Mutations in a nanobody directed at a DUF1353 domain-containing protein

The target was a DUF1353 domain-containing protein, or possibly one domain of it, and the binder was a nanobody (VHH) of 121 residues. All structures and effects on binding were computed, and none was measured.

Target sequence: MSAFTEKLIVSLEKDGKHWQLEKEFEYYTEIFGDRKYIQIPKGFTTDFASIPKIFHSFIEDRDKYNKAAVVHDYLYSSKMFDRKTSDRIFLEAMEVVGISKFKRYLFYLTVRLFGWLYWRGYV

Starting design: QVQLVESGGGLVQAGGSLRLSCAASGFLSRRSVTHWYRQAPGKEREWVAAIDSVFGITHYADSVKGRFTISRDNAKNTVYLQMNSLKPEDTAVYYCNVLDDPSPDYEEEYWGQGTQVTVSS

The two are predicted to dock like this:
């Protein structure tokens, strides 16, 4: 069963833009058929910018979105899976936290379209 | 199956303008992103700009923001790069690239052969 195990605990960095994990954060994915653990270390930094800013107004529950977004950012940073797989895990994580079907597929579409820019570091 | 043909390159004086075209032949899904890249002699390929086919959202490298504009004509299946205020540093072969994403589980990448842009001082 895909699951989050803990609260996401972050602190804002001096630049007012990036957030740092104060505790290790875990996600259990079943995208591969078996449960796999994604452990995001304490100290990992993210700006939660998995989707273009013009769609941020669609984020109703920031805490739910941020949980899925930090997993996605970590997968993009670590490259432990390919981009296609990382984006599928993002879709799964959004479903687990209860983001509506319309919104999670909208956000998924945006990372499929624009994620290459972030994956390569162009933006 | 999909072929990309760039055109519109040439020689222009600094401060001048050029408009590049990237025409796609063959079938692309409605979920694609067109990129422009450029490569100067002896340098690595550099990303320049992108536009998607779904929302028409544009992105630009910092080096070209405010000078270049990417646009799309869906009816002609063609993407344009309007290059204004050209500098000698913009001299490069410009490549069109399309990342076609017809489903969550599949993607395809296409490249054109490039068009030369030369900006004289």
């Amino acid at each position: 069963m895909s699951a989050f195990t803990e609260k996401l605990i972050v602190s804002l960095e001096k630049d007012g833009k990036h957030w740092q994990l104060e505790k290790e954060f875990e996600y259990y994915t079943e995208i591969f058929g078996d449960r796999k653990y994604i452990q995001i270390p304490k100290g990992f930094t993210t700006d939660f910018a998995s989707i273009p800013k013009i769609f941020h107004s669609f984020i109703e529950d920031r805490d739910k979105y941020n949980k899925a977004a930090v997993v996605h950012d970590y997968l993009y940073s670590s490259k432990m899976f390919d981009r296609k797989t990382s984006d599928r895990i993002f879709l799964e994580a959004m479903e687990v936290v209860g983001i509506s079907k319309f919104k999670r597929y909208l956000f998924y579409l945006t990372v499929r379209l624009f994620g290459w820019l972030y994956w390569r570091g162009y933006v | 199956q999909v072929q990309l043909v760039e055109s519109g390159g040439g020689l222009v004086q600094a401060g001048g303008s050029l408009r590049l075209s990237c025409a796609a032949s063959g079938f692309l899904s409605r979920r694609s992103v067109t990129h422009w890249y450029r490569q100067a002699p002896g340098k690595e390929r550099e990303w320049v700009a992108a536009i998607d086919s779904v929302f028409g959202i544009t992105h630009y490298a910092d080096s070209v923001k405010g000078r270049f504009t990417i646009s799309r004509d869906n009816a002609k299946n063609t993407v344009y790069l309007q290059m204004n205020s050209l500098k000698p540093e913009d001299t490069a072969v410009y490549y069109c690239n399309v990342l076609d994403d017809p489903s969550p589980d599949y993607e395809e990448e296409y490249w054109g052969q490039g068009t030369q842009v030369t900006v004289s001082s």

Residues are numbered sequentially along each chain, without an antibody numbering scheme. The starting design lay against a largely helical, hydrophobic face of the target. From CDR1, R31, V33 and H35 rested on target L109, L113 and L117, respectively. From CDR2, D52, V54, F55, I57 and H59 covered a patch formed by target I54, F55, L106, L109, L113, F114 and L117.

In the binder's framework, Y37 hydrogen-bonded to target W116 and Y122, while W47 lay against target L117, Y122 and V123. CDR3 placed L99 on target W116 and supplied the salt bridges, from D101 to target R112, from D105 to target R88, and from E107 to target R83 and R112. This was the first working design, and each variant was built on and compared with the working design of its time.

1. When it came to D52E+D105Y, predicted binding got far worse. Binder D52 had rested against target F114, and binder D105 had paired with target R88. The mutations lengthened the first acid and replaced the second with a neutral aromatic ring. The variant could not be placed reliably on the target, and the loss could not be assigned to either mutation alone. Neither was kept.

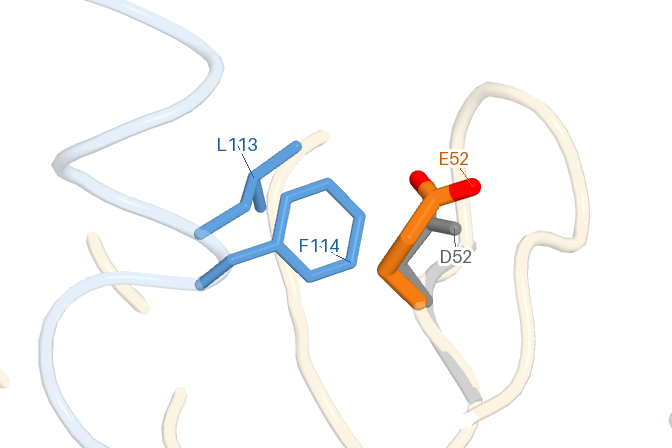
D52E is overlaid on the earlier pose, with the old side chain in gray, the new one in orange, and target L113 and F114 in blue. In every panel, a dashed line is a polar contact in that particular model; some don't hold up in repeat predictions, and the text doesn't count them.

2. With S32V in place, predicted binding fell. Binder S32, in CDR1, had only grazed target L113, and the variant yielded no dependable pose. So marginal a contact did not explain the loss, although exchanging a small hydroxyl side chain for a branched hydrocarbon may have disturbed the loop. Serine stayed.

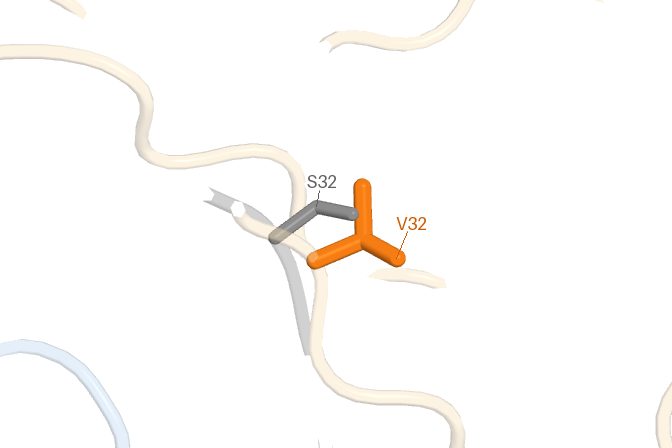
S32V is shown with no target residue near enough to be drawn.

3. R31K+D52N in the binder was expected to lower affinity for the target sharply. Binder R31 had lain on target L109, and binder D52 on target F114. Both mutations were chemically modest, since lysine keeps the positive charge and asparagine keeps roughly the shape of aspartate without its charge. Even so, the binding mode became uncertain. The pair was discarded with its separate effects unresolved.

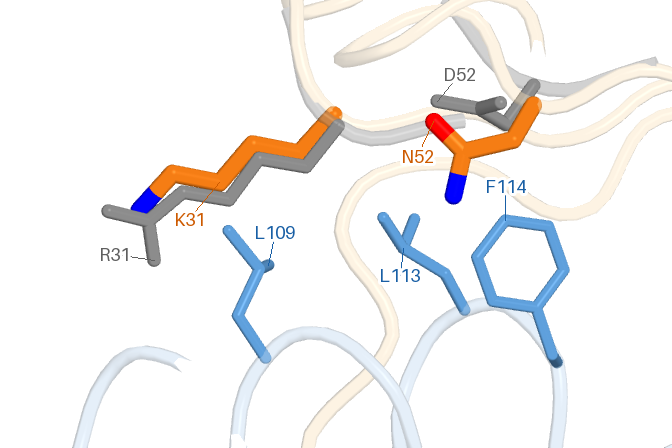
R31K+D52N is overlaid on the earlier pose beside target L109, L113 and F114.

4. Variant D105E+E109Q gave a predicted gain in affinity. In CDR3, D105 had formed a salt bridge with target R88, whereas the longer E105 merely brushed target K84. Binder E109 had made no lasting contact, and the neutral Q109 lightly touched target W116. These faint contacts did not account for the gain, and neither mutation could be credited alone. Both entered the working design.

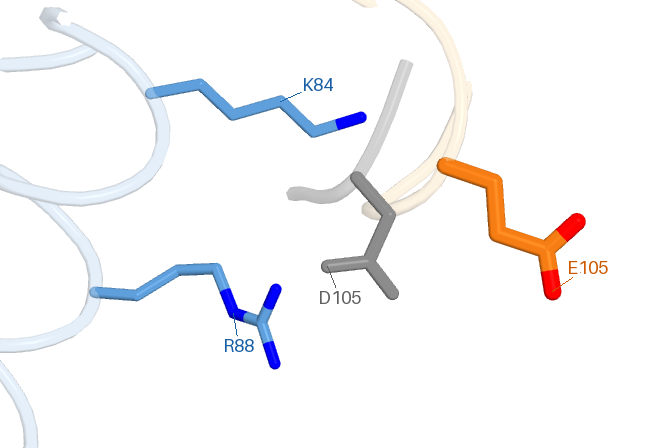
D105E is shown with target K84 and R88.

5. As for S32V, now made in the new working design, predicted binding again got worse. This time a pose was available, and valine skimmed target L113 just as serine had. The added hydrophobic surface thus brought no real packing, which suggested that the position mattered more to the shape of CDR1 than to direct recognition. The mutation was dropped.

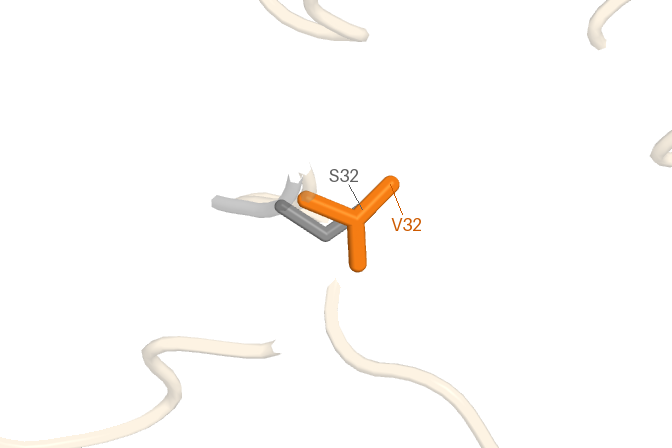
S32V is shown in the new background, with no target residue close enough to appear.

6. With D52V in place, modelled binding fell steeply. In the working design, binder D52 lay against target L113 and F114, neighbors that might seem better suited to valine, yet the variant had no trustworthy pose. Because this mutation stood alone, it pointed to a need for aspartate itself, perhaps because a short carboxylate can brace a turn such as that of CDR2. That reading also fitted the paired variants carrying glutamate and asparagine. D52 was retained.

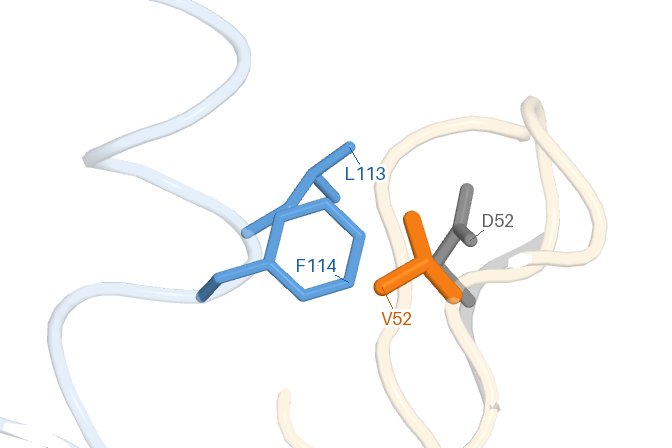
D52V is superimposed on the earlier pose next to target L113 and F114.

7. S32N+I57R was expected to weaken affinity greatly. Binder S32 had been at the fringe of target L113, while I57 in CDR2 had nestled against the rings of target F55 and F114. The variant's placement was unreliable. A long, charged arginine was plausibly a poor substitute on that nonpolar patch, but the mutation at binder position 32 may also have contributed. Neither was carried forward.

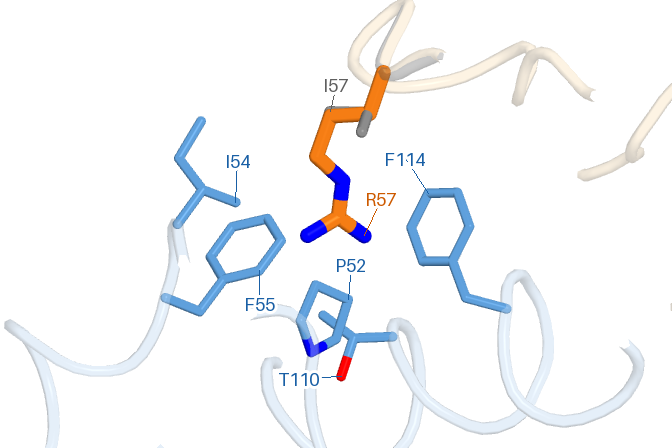
I57R is overlaid on the earlier pose among target P52, I54, F55, T110 and F114.

8. Variant D101N brought a large loss of predicted affinity. The salt bridge from this CDR3 residue to target R112 gave way to a hydrogen bond with the arginine's backbone. Elsewhere, binder P104 gained packing against target Y108 but lost its backbone hydrogen bond to target K84. Binder E105 paired with target R88, and binder D52 drew away from target L113. The new contacts apparently could not compensate for a small neutral amide in place of the ion pair, and the variant was set aside.

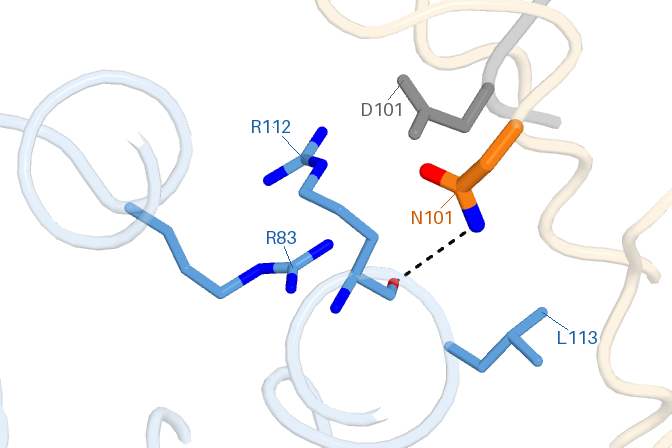
D101N is shown with target R83, R112 and L113.

9. In the case of V33R+D52S, computed binding got much worse. Binder V33 had sat on target L113, and binder D52 on target L113 and F114, but no credible pose emerged for their replacements. Arginine may have been too large and polar for a site facing leucine, while serine removed the aspartate that had already appeared important. Their shares of the loss were unknown, and both were rejected.

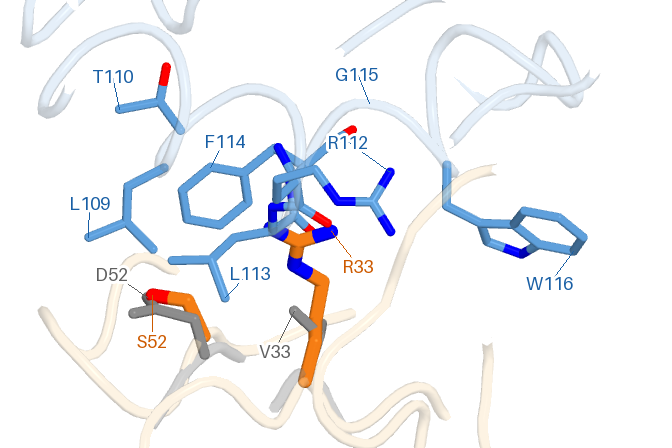
V33R+D52S is overlaid on the earlier pose near target residues including L109, R112, L113, F114 and W116.

10. With H59M+S103W in place, predicted binding declined. In CDR2, M59 preserved the histidine's contacts with target F114 and L117 and also reached target P52. In CDR3, S103 had scarcely met target K84, whereas W103 settled against target Y108. However, binder Y37 lost its hydrogen bond to target Y122. The extra packing may therefore have come at the expense of the framework's fit. The working design was unchanged.

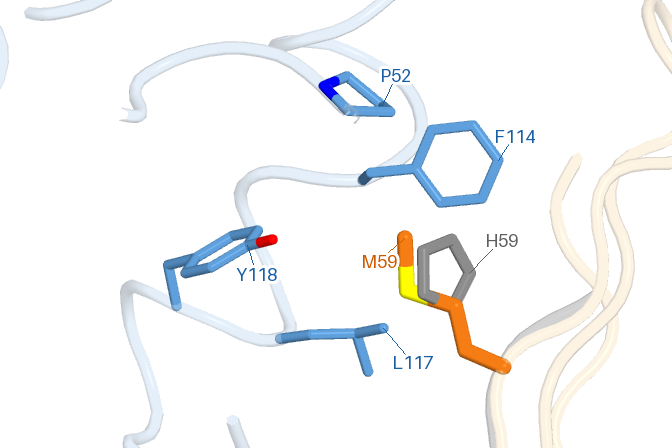
H59M is shown with target P52, F114, L117 and Y118.

11. E107A in the binder was expected to lower affinity. This CDR3 glutamate had formed salt bridges with target R83 and R112, and alanine made no persistent contact in its place. The loss of charge pairing with this basic patch was the simplest explanation, and E107 was kept.

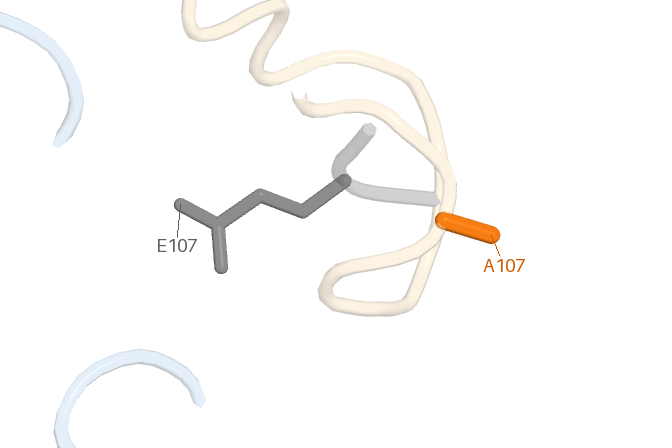
E107A is shown with the old binder laid onto the new pose and no target residue close enough to be drawn.

12. Variant E107H showed a large predicted loss of affinity. No reliable pose remained once histidine replaced the glutamate that had bridged target R83 and R112. Histidine, like alanine, lacks the negative charge, and its bulkier ring may additionally have been hard to accommodate beside the arginines. Glutamate again stayed.

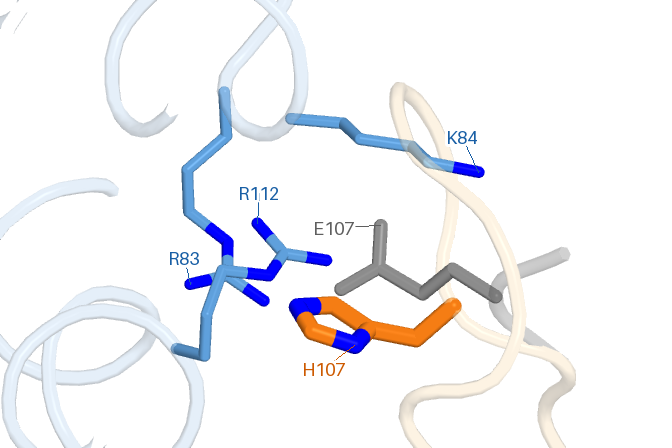
E107H is superimposed on the earlier pose beside target R83, K84 and R112.

13. When it came to R31I, predicted binding stayed about where it was. Isoleucine maintained this CDR1 position's contact with target L109 and added one with target L113, while binder P104 lost its backbone hydrogen bond to target K84. The changes may have offset each other, and a positive charge seemed unnecessary here. The mutation was not adopted.

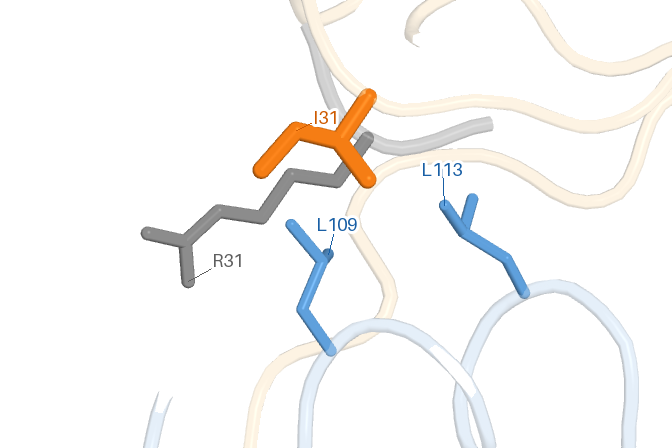
R31I is shown with target L109 and L113.

14. With D101F in place, predicted binding rose. The salt bridge to target R112 disappeared, but the phenyl ring lay against both R112 and the adjacent L113. Binder P104 met target Y108 and shifted its backbone hydrogen bond from target K84 to R112. Binder R31 lost its packing against target L109, as did binder D52 against target L113. Arginine offers an aliphatic stem and a flat cationic head, both of which suit an aromatic partner. Phenylalanine probably repaid the lost ion pair through packing that asparagine could not supply, and D101F joined the working design.

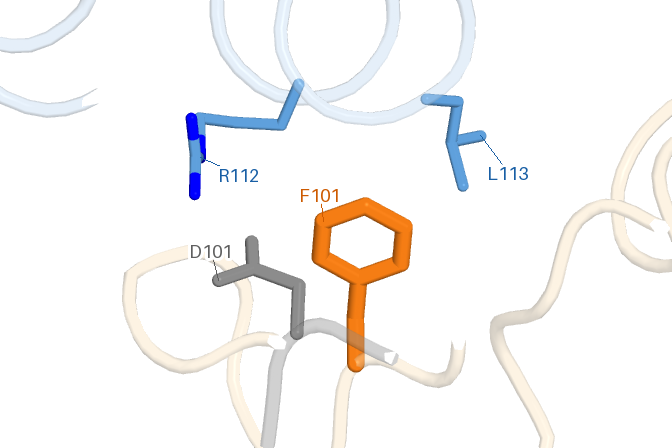
D101F is shown with target R112 and L113.

15. F101A was expected to reduce affinity severely. Trimming the ring to a methyl group removed the surface that had covered target R112 and L113, and the binder could no longer be positioned with confidence. Together with the asparagine variant, this suggested that the site needed either a negative charge or a broad packing surface. F101 remained.

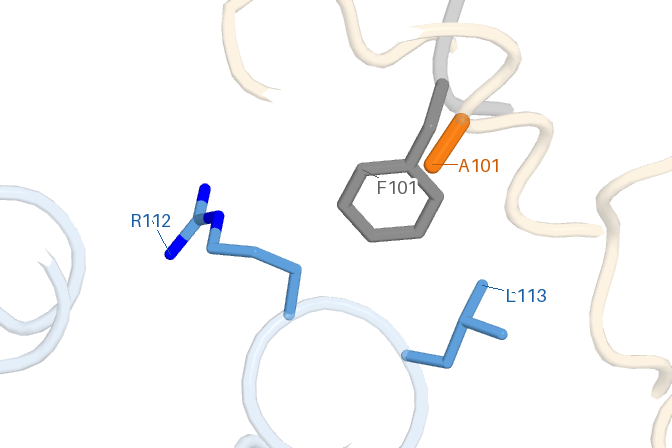
F101A is shown beside target R112 and L113.

16. Variant P104Y was roughly at parity with the working design in predicted affinity. Tyrosine preserved the CDR3 proline's contact with target Y108 and its backbone hydrogen bond to target R112, and it extended to target Y105 and L109. The contacts did not reveal why this wider footprint brought no clear benefit. Proline was retained.

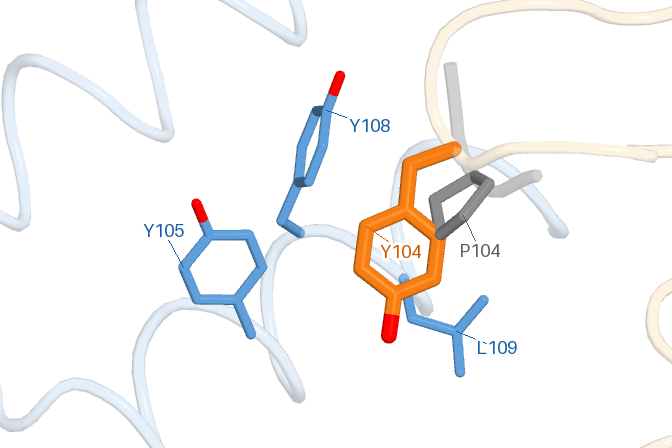
P104Y is shown with target Y105, Y108 and L109.

17. As for F55G+I57T, modelled binding got far worse. Binder F55 had spread across target F55, L106, L109, L113 and F114, and binder I57 had covered target P52, I54, F55 and F114. Glycine removed the ring, threonine offered a smaller and more polar side chain, and the pose became uncertain. Together they probably stripped CDR2 of much of its hydrophobic contact, though neither was tested alone. Both were discarded.

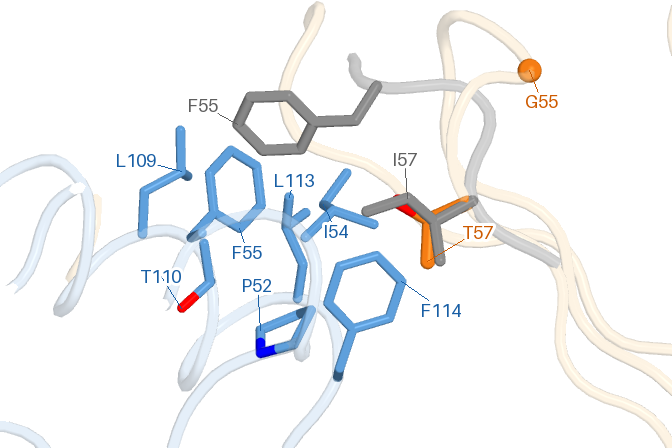
F55G+I57T is overlaid on the earlier pose near target residues including P52, I54, F55, L109, L113 and F114.

The best design overall was variant 14, which carried D101F+D105E+E109Q relative to the start, all in CDR3. Its predicted binding was far better than that of the starting design, and its interface was modelled with moderate confidence. In that structure, binder E105 formed a salt bridge with target R88 and lay against target Y108.

Final design: QVQLVESGGGLVQAGGSLRLSCAASGFLSRRSVTHWYRQAPGKEREWVAAIDSVFGITHYADSVKGRFTISRDNAKNTVYLQMNSLKPEDTAVYYCNVLDFPSPEYEEQYWGQGTQVTVSS

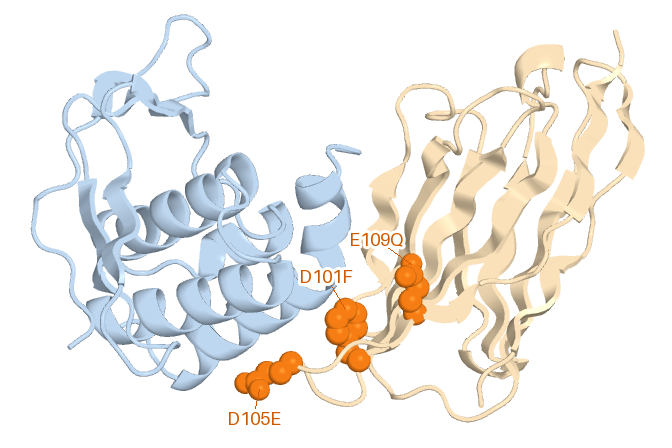
The final complex is shown with the target in pale blue, the binder in pale orange, and the side chains of D101F+D105E+E109Q as orange spheres.

Taken together, the predictions favored a binder that covered the hydrophobic face around target L113, F114 and L117 with nonpolar and aromatic side chains. Binder V33, V54, F55 and I57 filled that role alongside H35 and H59, while Y37, W47 and L99, which were never varied, extended the interface over target W116, Y122 and V123. At the target's basic patch, the predictions favored phenylalanine at binder position 101, with aspartate the next best tried, and glutamate at 107 to pair with target R83 and R112. Binder E105 and Q109 were supported only as a pair. Binder D52 and S32 were best left alone, despite their modest contacts.

The mutations to avoid were small neutral residues at binder position 101, loss of the acid at 52 or 107, valine at 32 and, on the evidence of paired mutations only, smaller or charged residues in the hydrophobic cluster. Isoleucine at binder position 31 and tyrosine at 104 were tolerated, but their added contacts did not raise predicted affinity.